# Side-chain replacements in a minibinder against glycine cleavage system H protein

The target is the bacterial glycine cleavage system H protein.

Target sequence: MSDKKINYASDRKYAESHEWVKMEGDLAVIGISDYAQDQLGDVVFVELPAVGTTIEAGKAFGVVESVKAASDVFAPISGKVEAINEKLTTAPETVNKDSLGEGWFIKVRPSNSAEMNKLLDAATYQKKIEAGEIH

Starting binder sequence: SALERLKRKAEAFREESLANRHDRDVLIALYQEFALSVYIFHQRERDPDAREQAKELKREAFELWWELMAQN

In silico complex, binder last:
């Protein structure tokens, strides 16, 4: 795990709290970074909001529980939850296996498009992690 | 009531976890099953007091589970 090369996919934006946002049409797909899943270790349970829930940037929308910790997952943007990845309730290890793809958490209809501009691109996110500026 | 059923599930979780404390895979499956029960309870239950009690049951379950997992 500690020697694994972290994938900083460049097709999305990142929050300093380690959530990513990738636009798919009108919906923002949200998950946690490859760095975050590597730090968490084996994920055993994921708590997601109900469809129809309104989330607010910077506030927790869910919880990830692992053999090492329980961590809040913070909304990188505000909006209405349109879908949740129900696979994660029965196969939470999907987060470890493919946090950037099949391990997505929620899809959100954004309510404030300007919030995307406050997120980090992959290069900036990677530099902050490697410089020890975020954990 | 739904809360009383959840309390019985919490008791079963504790008993089964202690009985299987040497089996990491069983401990994980037991925790996942109980955590899911709390998750479903919170999706249906609106009473704040009942929701808080369920949250406490979850916290206690996680702490026991975490302690047992550390032994393996």
């Amino acid at each position: 795990m500690s020697d694994k090369k972290i994938n900083y996919a460049s097709d999305r934006k990142y929050a300093e709290s380690h959530e990513w946002v990738k636009m798919e049409g009108d919906l923002a797909v949200i998950g946690i970074s490859d760095y975050a899943q590597d730090q968490l270790g084996d994920v055993v349970f994921v708590e997601l909001p109900a469809v129809g829930t309104t989330i607010e940037a910077g506030k927790a929308f869910g919880v990830v529980e692992s053999v090492k910790a329980a961590s809040d997952v913070f909304a990188p943007i505000s909006g209405k939850v349109e879908a949740i990845n129900e696979k994660l309730t029965t196969a939470p290890e999907t987060v470890n296996k493919d946090s950037l793809g099949e391990g997505w958490f929620i899809k959100v209809r954004p309510s404030n498009s300007a919030e995307m501009n406050k997120l980090l691109d992959a290069a900036t996110y990677q530099k902050k992690i490697e410089a020890g500026e975020i954990h | 009531s739904a809360l009383e059923r959840l309390k019985r599930k919490a008791e079963a979780f504790r008993e089964e976890s202690l009985a299987n404390r040497h089996d990491r895979d069983v401990l994980i499956a037991l925790y996942q099953e109980f955590a899911l029960s709390v998750y479903i309870f919170h999706q249906r239950e609106r009473d704040p007091d009942a929701r808080e009690q369920a949250k406490e049951l979850k916290r206690e379950a996680f702490e026991l589970w975490w302690e047992l997992m550390a032994q393996n």

All structures and changes in binding described here are computed predictions, not measurements.

## Round 1: Leu36 to Arg

Leu36, in the binder's second helix, only grazes the target's Phe45. With Arg in its place, the design is predicted to bind about as well as the start, which remains the reference for comparison. The Arg brushes target Phe45, Thr89 and Thr90, apparently too lightly for its added length and charge to matter.

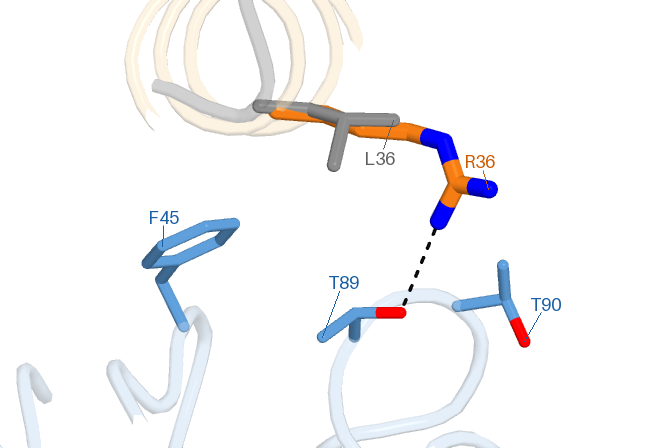
Binder Leu36 to Arg, with the old side chain in gray, the new one in orange, and target Phe45, Thr89 and Thr90 in blue. These views use one predicted model apiece and draw its polar contacts as dashes; the text goes by what most predictions agree on, which may be fewer bonds.

## Round 2: Arg24 to Tyr

Binder Arg24, also in helix 2, makes marginal contact with target Asp42 and Val67. Replacing it with Tyr leaves predicted binding about the same, so Arg stays. The ring is just as loosely engaged with those residues, which suggests that this design depends little on the charge here.

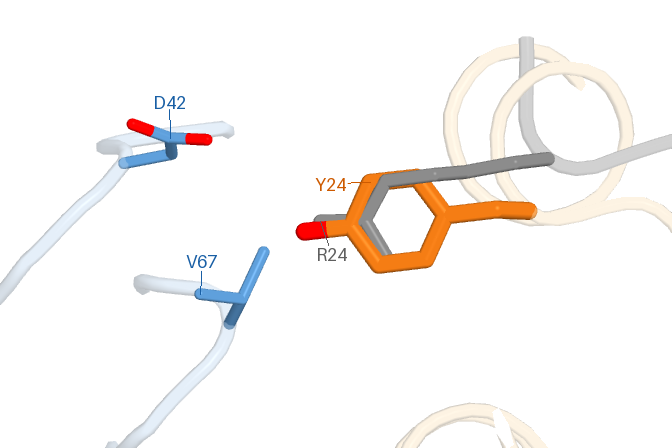
Binder Arg24 to Tyr, beside target Asp42 and Val67.

## Round 3: Lys58 to Arg

In binder helix 3, Lys58 forms salt bridges with target Glu47 and Glu65. The Arg variant is predicted to bind worse and is set aside. It keeps the bridges and also rests against target Phe45, so the contacts alone do not explain the loss. Its broad guanidinium group may fit between the carboxylates less comfortably than a compact amine.

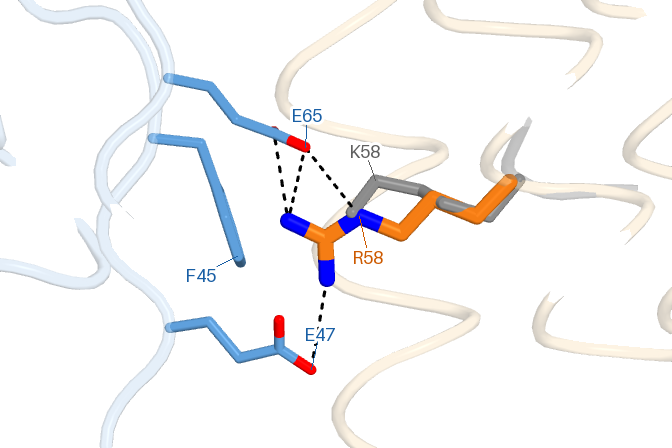
Binder Lys58 to Arg, with target Phe45, Glu47 and Glu65.

## Round 4: Ile28 to Val

Ile28, in binder helix 2, lies against target Val44, and replacement with Val shortens it by one carbon. Predicted binding is essentially unchanged, and the reference keeps Ile. The smaller side chain scarcely reaches Val44, so a little loosening of this hydrophobic contact seems tolerable.

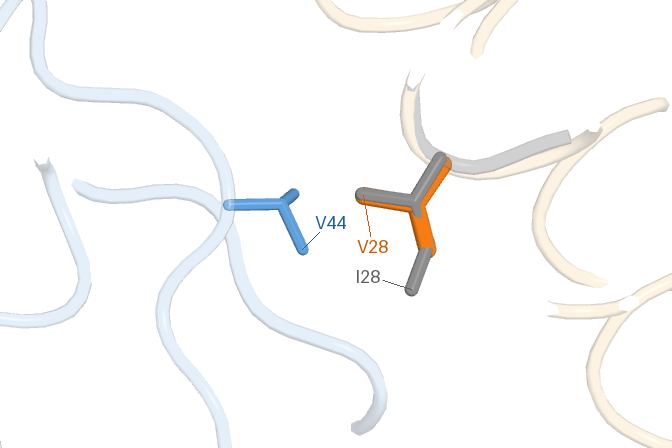
Binder Ile28 to Val, next to target Val44.

## Round 5: Met69 to Trp

Binder Met69, in helix 3, leans on target Val67. A design with the bulkier Trp here is predicted to bind much like the reference, and Met is retained. Trp still covers Val67, while binder Trp66 loses its packing against target Lys68. Any benefit from the larger surface may be offset by that loss.

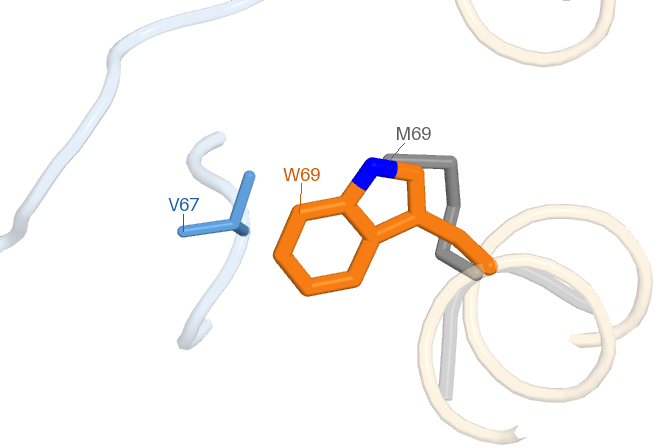
Binder Met69 to Trp, next to target Val67.

## Round 6: Leu36 to Tyr

Binder Leu36, at the fringe of target Phe45, now becomes Tyr. The variant is predicted to bind neither better nor worse, leaving the reference as it is. The ring does settle against target Phe45 and Thr89, but the fuller contact brings no evident gain, and the contacts do not show why.

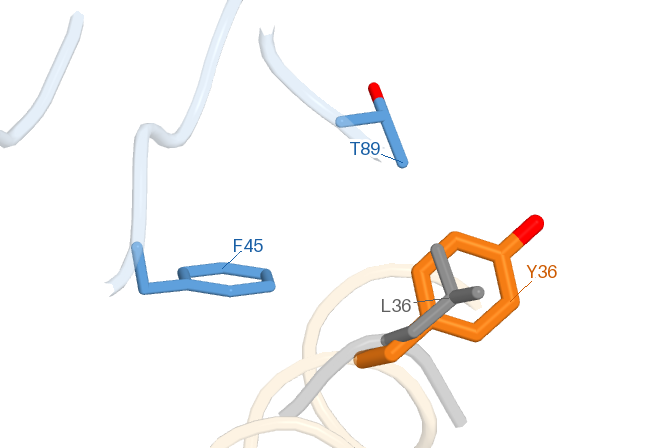
Binder Leu36 to Tyr, with target Phe45 and Thr89.

## Round 7: Tyr31 to Lys

Tyr31, in binder helix 2, rests on target Val44 and Glu65 and hydrogen-bonds to that glutamate. With Lys instead, the design is predicted to bind far worse, so Tyr stays. The variant cannot be placed reliably on the target, leaving its contacts unknown. Although Lys could in principle pair with a glutamate, its flexible chain probably cannot stand in for the ring's broad packing surface.

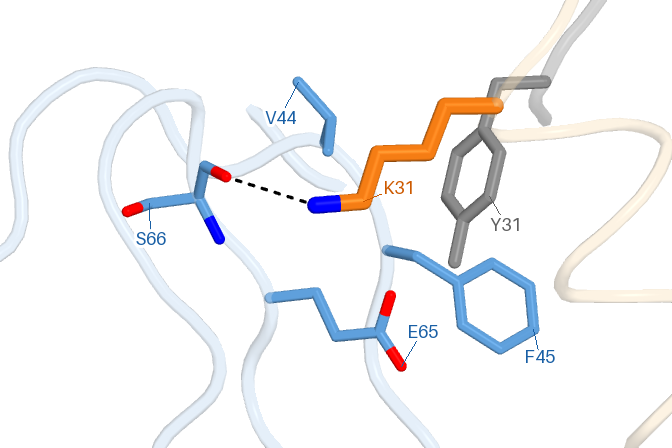
Binder Tyr31 to Lys, with target Val44, Phe45, Glu65 and Ser66.

## Round 8: Lys58 to Glu

This replacement reverses the charge of binder Lys58, the salt-bridge partner of target Glu47 and Glu65. The result is predicted to bind far worse and is dropped. No trustworthy bound arrangement emerges. The likely cause is electrostatic, since a carboxylate here would give up the bridges and repel both target glutamates.

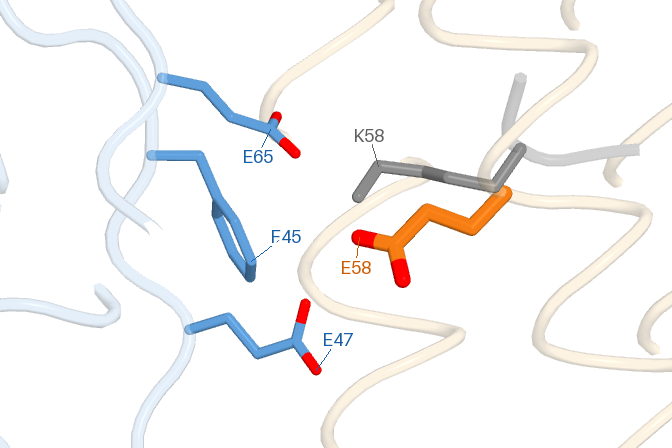
Binder Lys58 to Glu, with target Phe45, Glu47 and Glu65.

## Round 9: Lys58 to Tyr

Here a neutral aromatic, Tyr, replaces the binder lysine that pairs with target Glu47 and Glu65. Predicted binding is far worse, and Lys58 remains. The binder's placement is again uncertain. Because Tyr brings no negative charge, repulsion cannot be the whole story at this position: losing the positive charge, adding bulk, or both probably matter too.

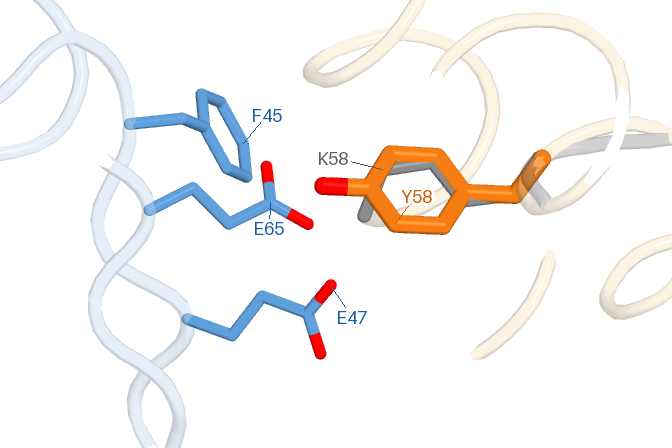
Binder Lys58 to Tyr, overlaid on the earlier design's pose, with target Phe45, Glu47 and Glu65.

## Round 10: Trp65 to Phe

Binder Trp65, in helix 3, spans target Val44, Ser66 and Val67. The Phe variant is predicted to bind better and becomes the reference. Phe holds on to both valines but leaves Ser66, and neighboring binder Trp66 loses its hydrogen bond to the backbone of target Val67. The smaller ring may simply fit the nonpolar valines more easily, enough to outweigh the lost contacts.

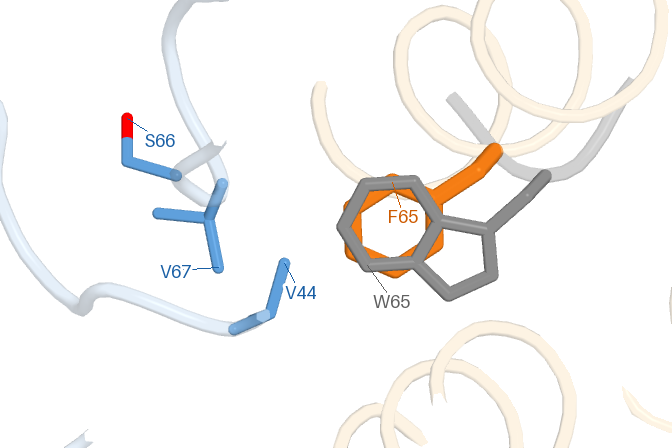
Binder Trp65 to Phe, with target Val44, Ser66 and Val67.

## Round 11: Ala35 to Val

Ala35, in binder helix 2, sets its methyl group against target Phe45. Enlarging it to Val gives a design predicted to bind far worse than the new reference, so Ala is kept.

Val still meets Phe45, and binder Lys58 now does too, but that lysine loses its salt bridge to target Glu47. Binder Tyr31 and Tyr39 also stop packing against target Glu65 and Phe45, respectively. The branched side chain seems to act as a wedge, disturbing its neighbors in a space suited to Ala.

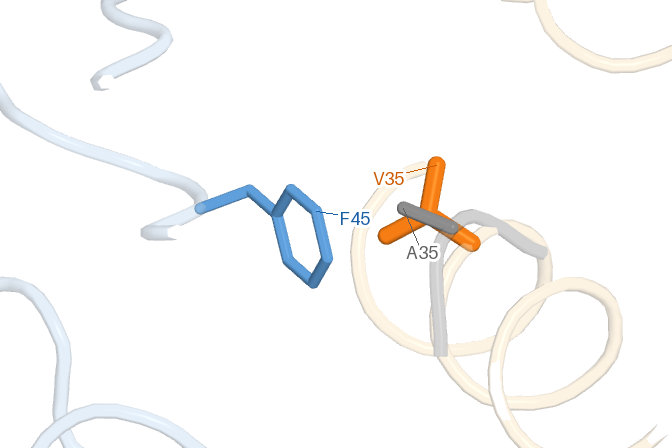
Binder Ala35 to Val, next to target Phe45.

## Round 12: Val38 to Ala

Binder Val38, in helix 2, has no persistent contact with the target. Trimmed to Ala here, the design is predicted to bind better, and the replacement joins Phe65 in the reference. Ala makes no lasting contact either, but binder Lys58 now lies against target Phe45. The effect is presumably indirect, perhaps because less bulk lets nearby side chains or the helices settle differently.

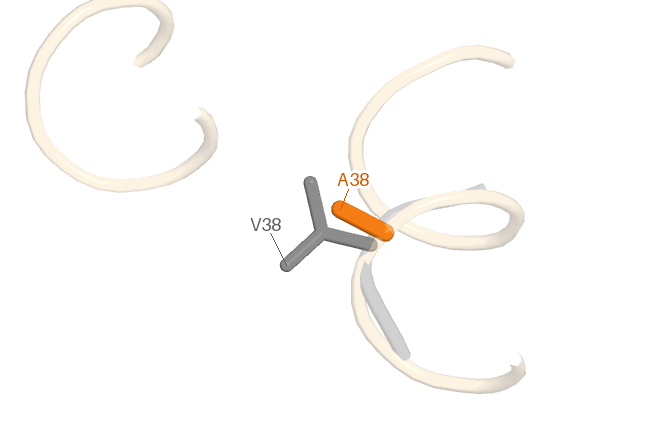
Binder Val38 to Ala, with no target residue near enough to be drawn.

## Round 13: Phe62 to Asp

Phe62, in binder helix 3, covers target Glu65, Ala69 and Ala70. Putting Asp there yields a variant predicted to bind far worse, and Phe stays. The modelled complex is too uncertain for its contacts to be read. Asp probably costs twice, removing a large nonpolar surface from the alanines and bringing a negative charge near Glu65.

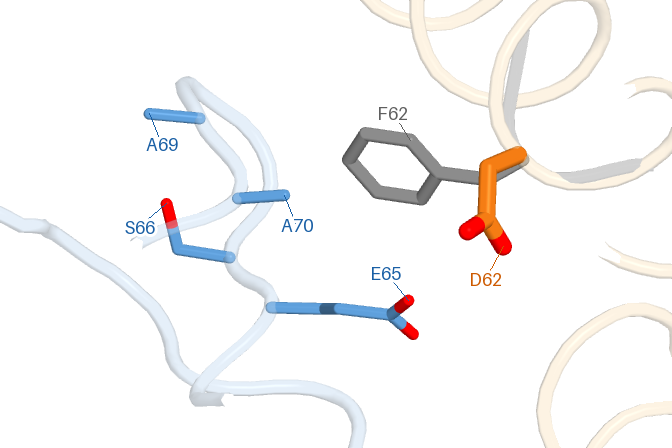
Binder Phe62 to Asp, overlaid on the earlier design's pose, with target Glu65, Ser66, Ala69 and Ala70.

## Round 14: Trp66 to Val

In the current reference, Trp66 of binder helix 3 lies along target Lys68 and hydrogen-bonds to its backbone. With Val in this position, the design is predicted to bind far better and takes over as the reference. Val keeps the packing against Lys68 without the hydrogen bond. No new contact accounts for so large a gain, though a compact nonpolar group may be easier to seat against this target loop than an indole.

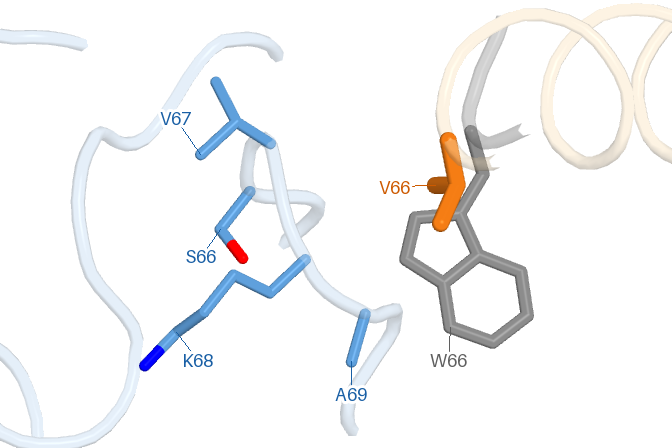
Binder Trp66 to Val, with target Ser66, Val67, Lys68 and Ala69.

## Round 15: Tyr31 to His

His, a smaller and more polar ring, replaces binder Tyr31, which touches target Val44 and both packs against and hydrogen-bonds to target Glu65. This variant is predicted to bind worse and is not kept. His preserves the hydrogen bond but not the packing, and binder Gln32 also loses its close fit against Val44. Tyr therefore appears to matter for its surface as well as its hydroxyl.

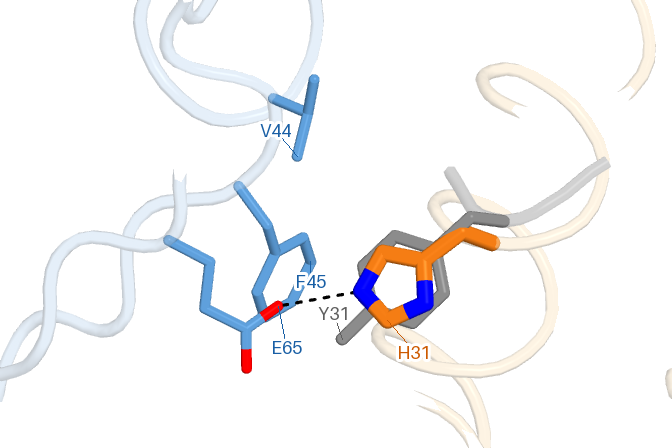
Binder Tyr31 to His, with target Val44, Phe45 and Glu65.

## Round 16: Val66 to Glu

Binder Val66, which rests against target Lys68, is exchanged for Glu. The design is predicted to bind worse, so Val remains. Despite the opposite charges, no salt bridge appears: Glu only skims target Lys68 and Ala69. Binder Ile28 gains contact with target Val67, evidently without making up the difference. Nonpolar packing seems to serve this position better than a nominally complementary charge.

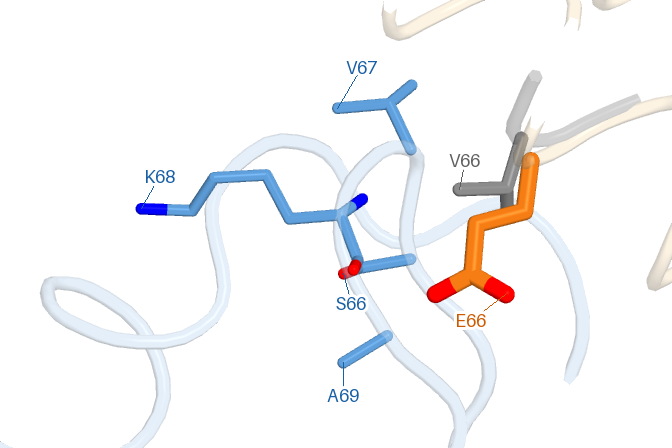
Binder Val66 to Glu, with target Ser66, Val67, Lys68 and Ala69.

## Round 17: Phe65 to Trp

Binder Phe65, lying on target Val44 and Val67, returns to Trp, now in the company of Ala38 and Val66. This combination is predicted to bind far worse, and the reference keeps Phe.

Trp regains target Ser66, but binder Ile28 and Gln32 lose their packing against target Val44, as does binder Val66 against target Lys68. The larger ring probably holds its neighbors away from the target. The penalty exceeds the gain in round 10, suggesting that its size depends on the surrounding residues.

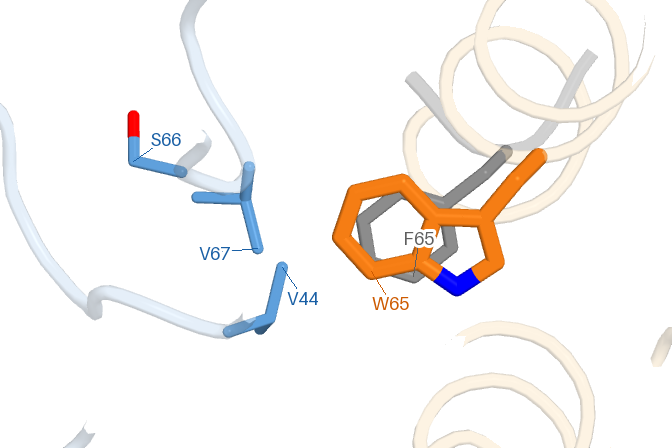
Binder Phe65 to Trp, with target Val44, Ser66 and Val67.

## Round 18: Ala35 to Ser

Ser adds a hydroxyl to binder Ala35, which sits against target Phe45. The variant is predicted to bind worse, leaving Ala in place. Ser maintains that contact and adds a hydrogen bond to target Glu65, while binder Lys58 slips off Phe45. The new bond may not repay the cost of taking a hydroxyl out of water and fitting it into a tight space.

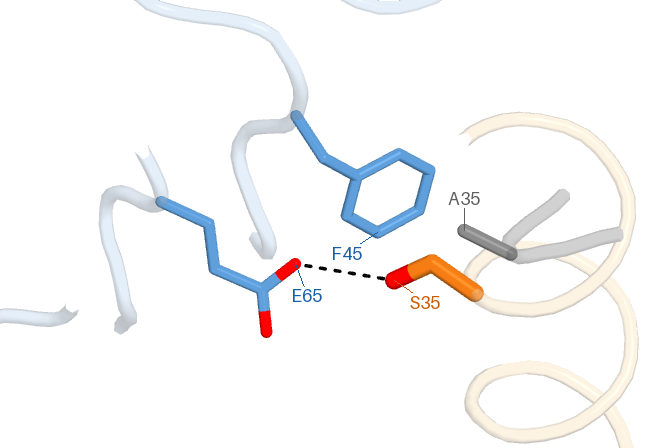
Binder Ala35 to Ser, with target Phe45 and Glu65.

## The final design

The best design overall is the reference from round 14, which combines Val38 to Ala, Trp65 to Phe and Trp66 to Val. It is predicted to bind far better than the start, and its interface is modelled with confidence.

Final binder sequence: SALERLKRKAEAFREESLANRHDRDVLIALYQEFALSAYIFHQRERDPDAREQAKELKREAFELFVELMAQN

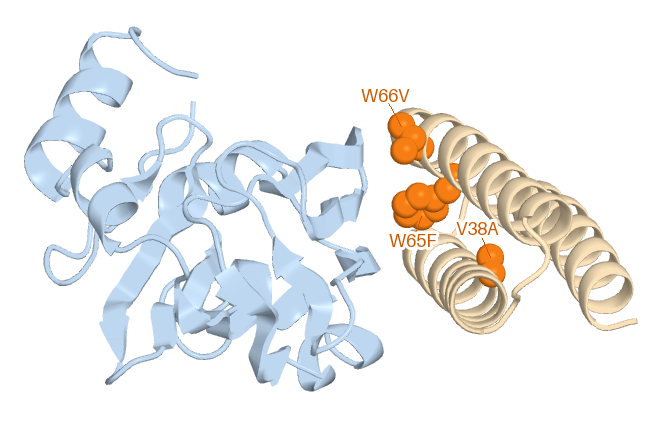
The whole final complex, with the target in pale blue, the binder in pale orange, and side chains that differ from the start as orange spheres.

## What this target wants from a binder

The predictions favor close packing over the target's strand residues Val44 and Phe45, with polar partners for its Glu47 and Glu65. On the binder, that means Tyr at 31 for both ring surface and a hydrogen bond, a tiny nonpolar Ala at 35, and a slender, positive Lys at 58. Binder Gln32 and Tyr39 add packing and hydrogen bonds to the backbone of target Val44 and Leu48, respectively, though neither is tested by replacement.

Along the target stretch from Glu65 to Ala70, the predictions favor nonpolar binder side chains of suitable size: Phe at 62, Phe over Trp at 65, and compact Val at 66. Away from direct contact, Ala is preferred to Val at binder position 38. Binder positions 24, 28, 36 and 69 tolerate the replacements tried without gaining from them.

The binder changes to avoid, according to these predictions, are added bulk or a hydroxyl at 35, Trp at 65 or 66, acidic residues at 58, 62 or 66, and even plausible substitutes such as His for Tyr31 or Arg for Lys58. Every retained replacement makes a side chain smaller, which suggests that at this site, leaving neighbors room to fit can be worth more than an extra contact.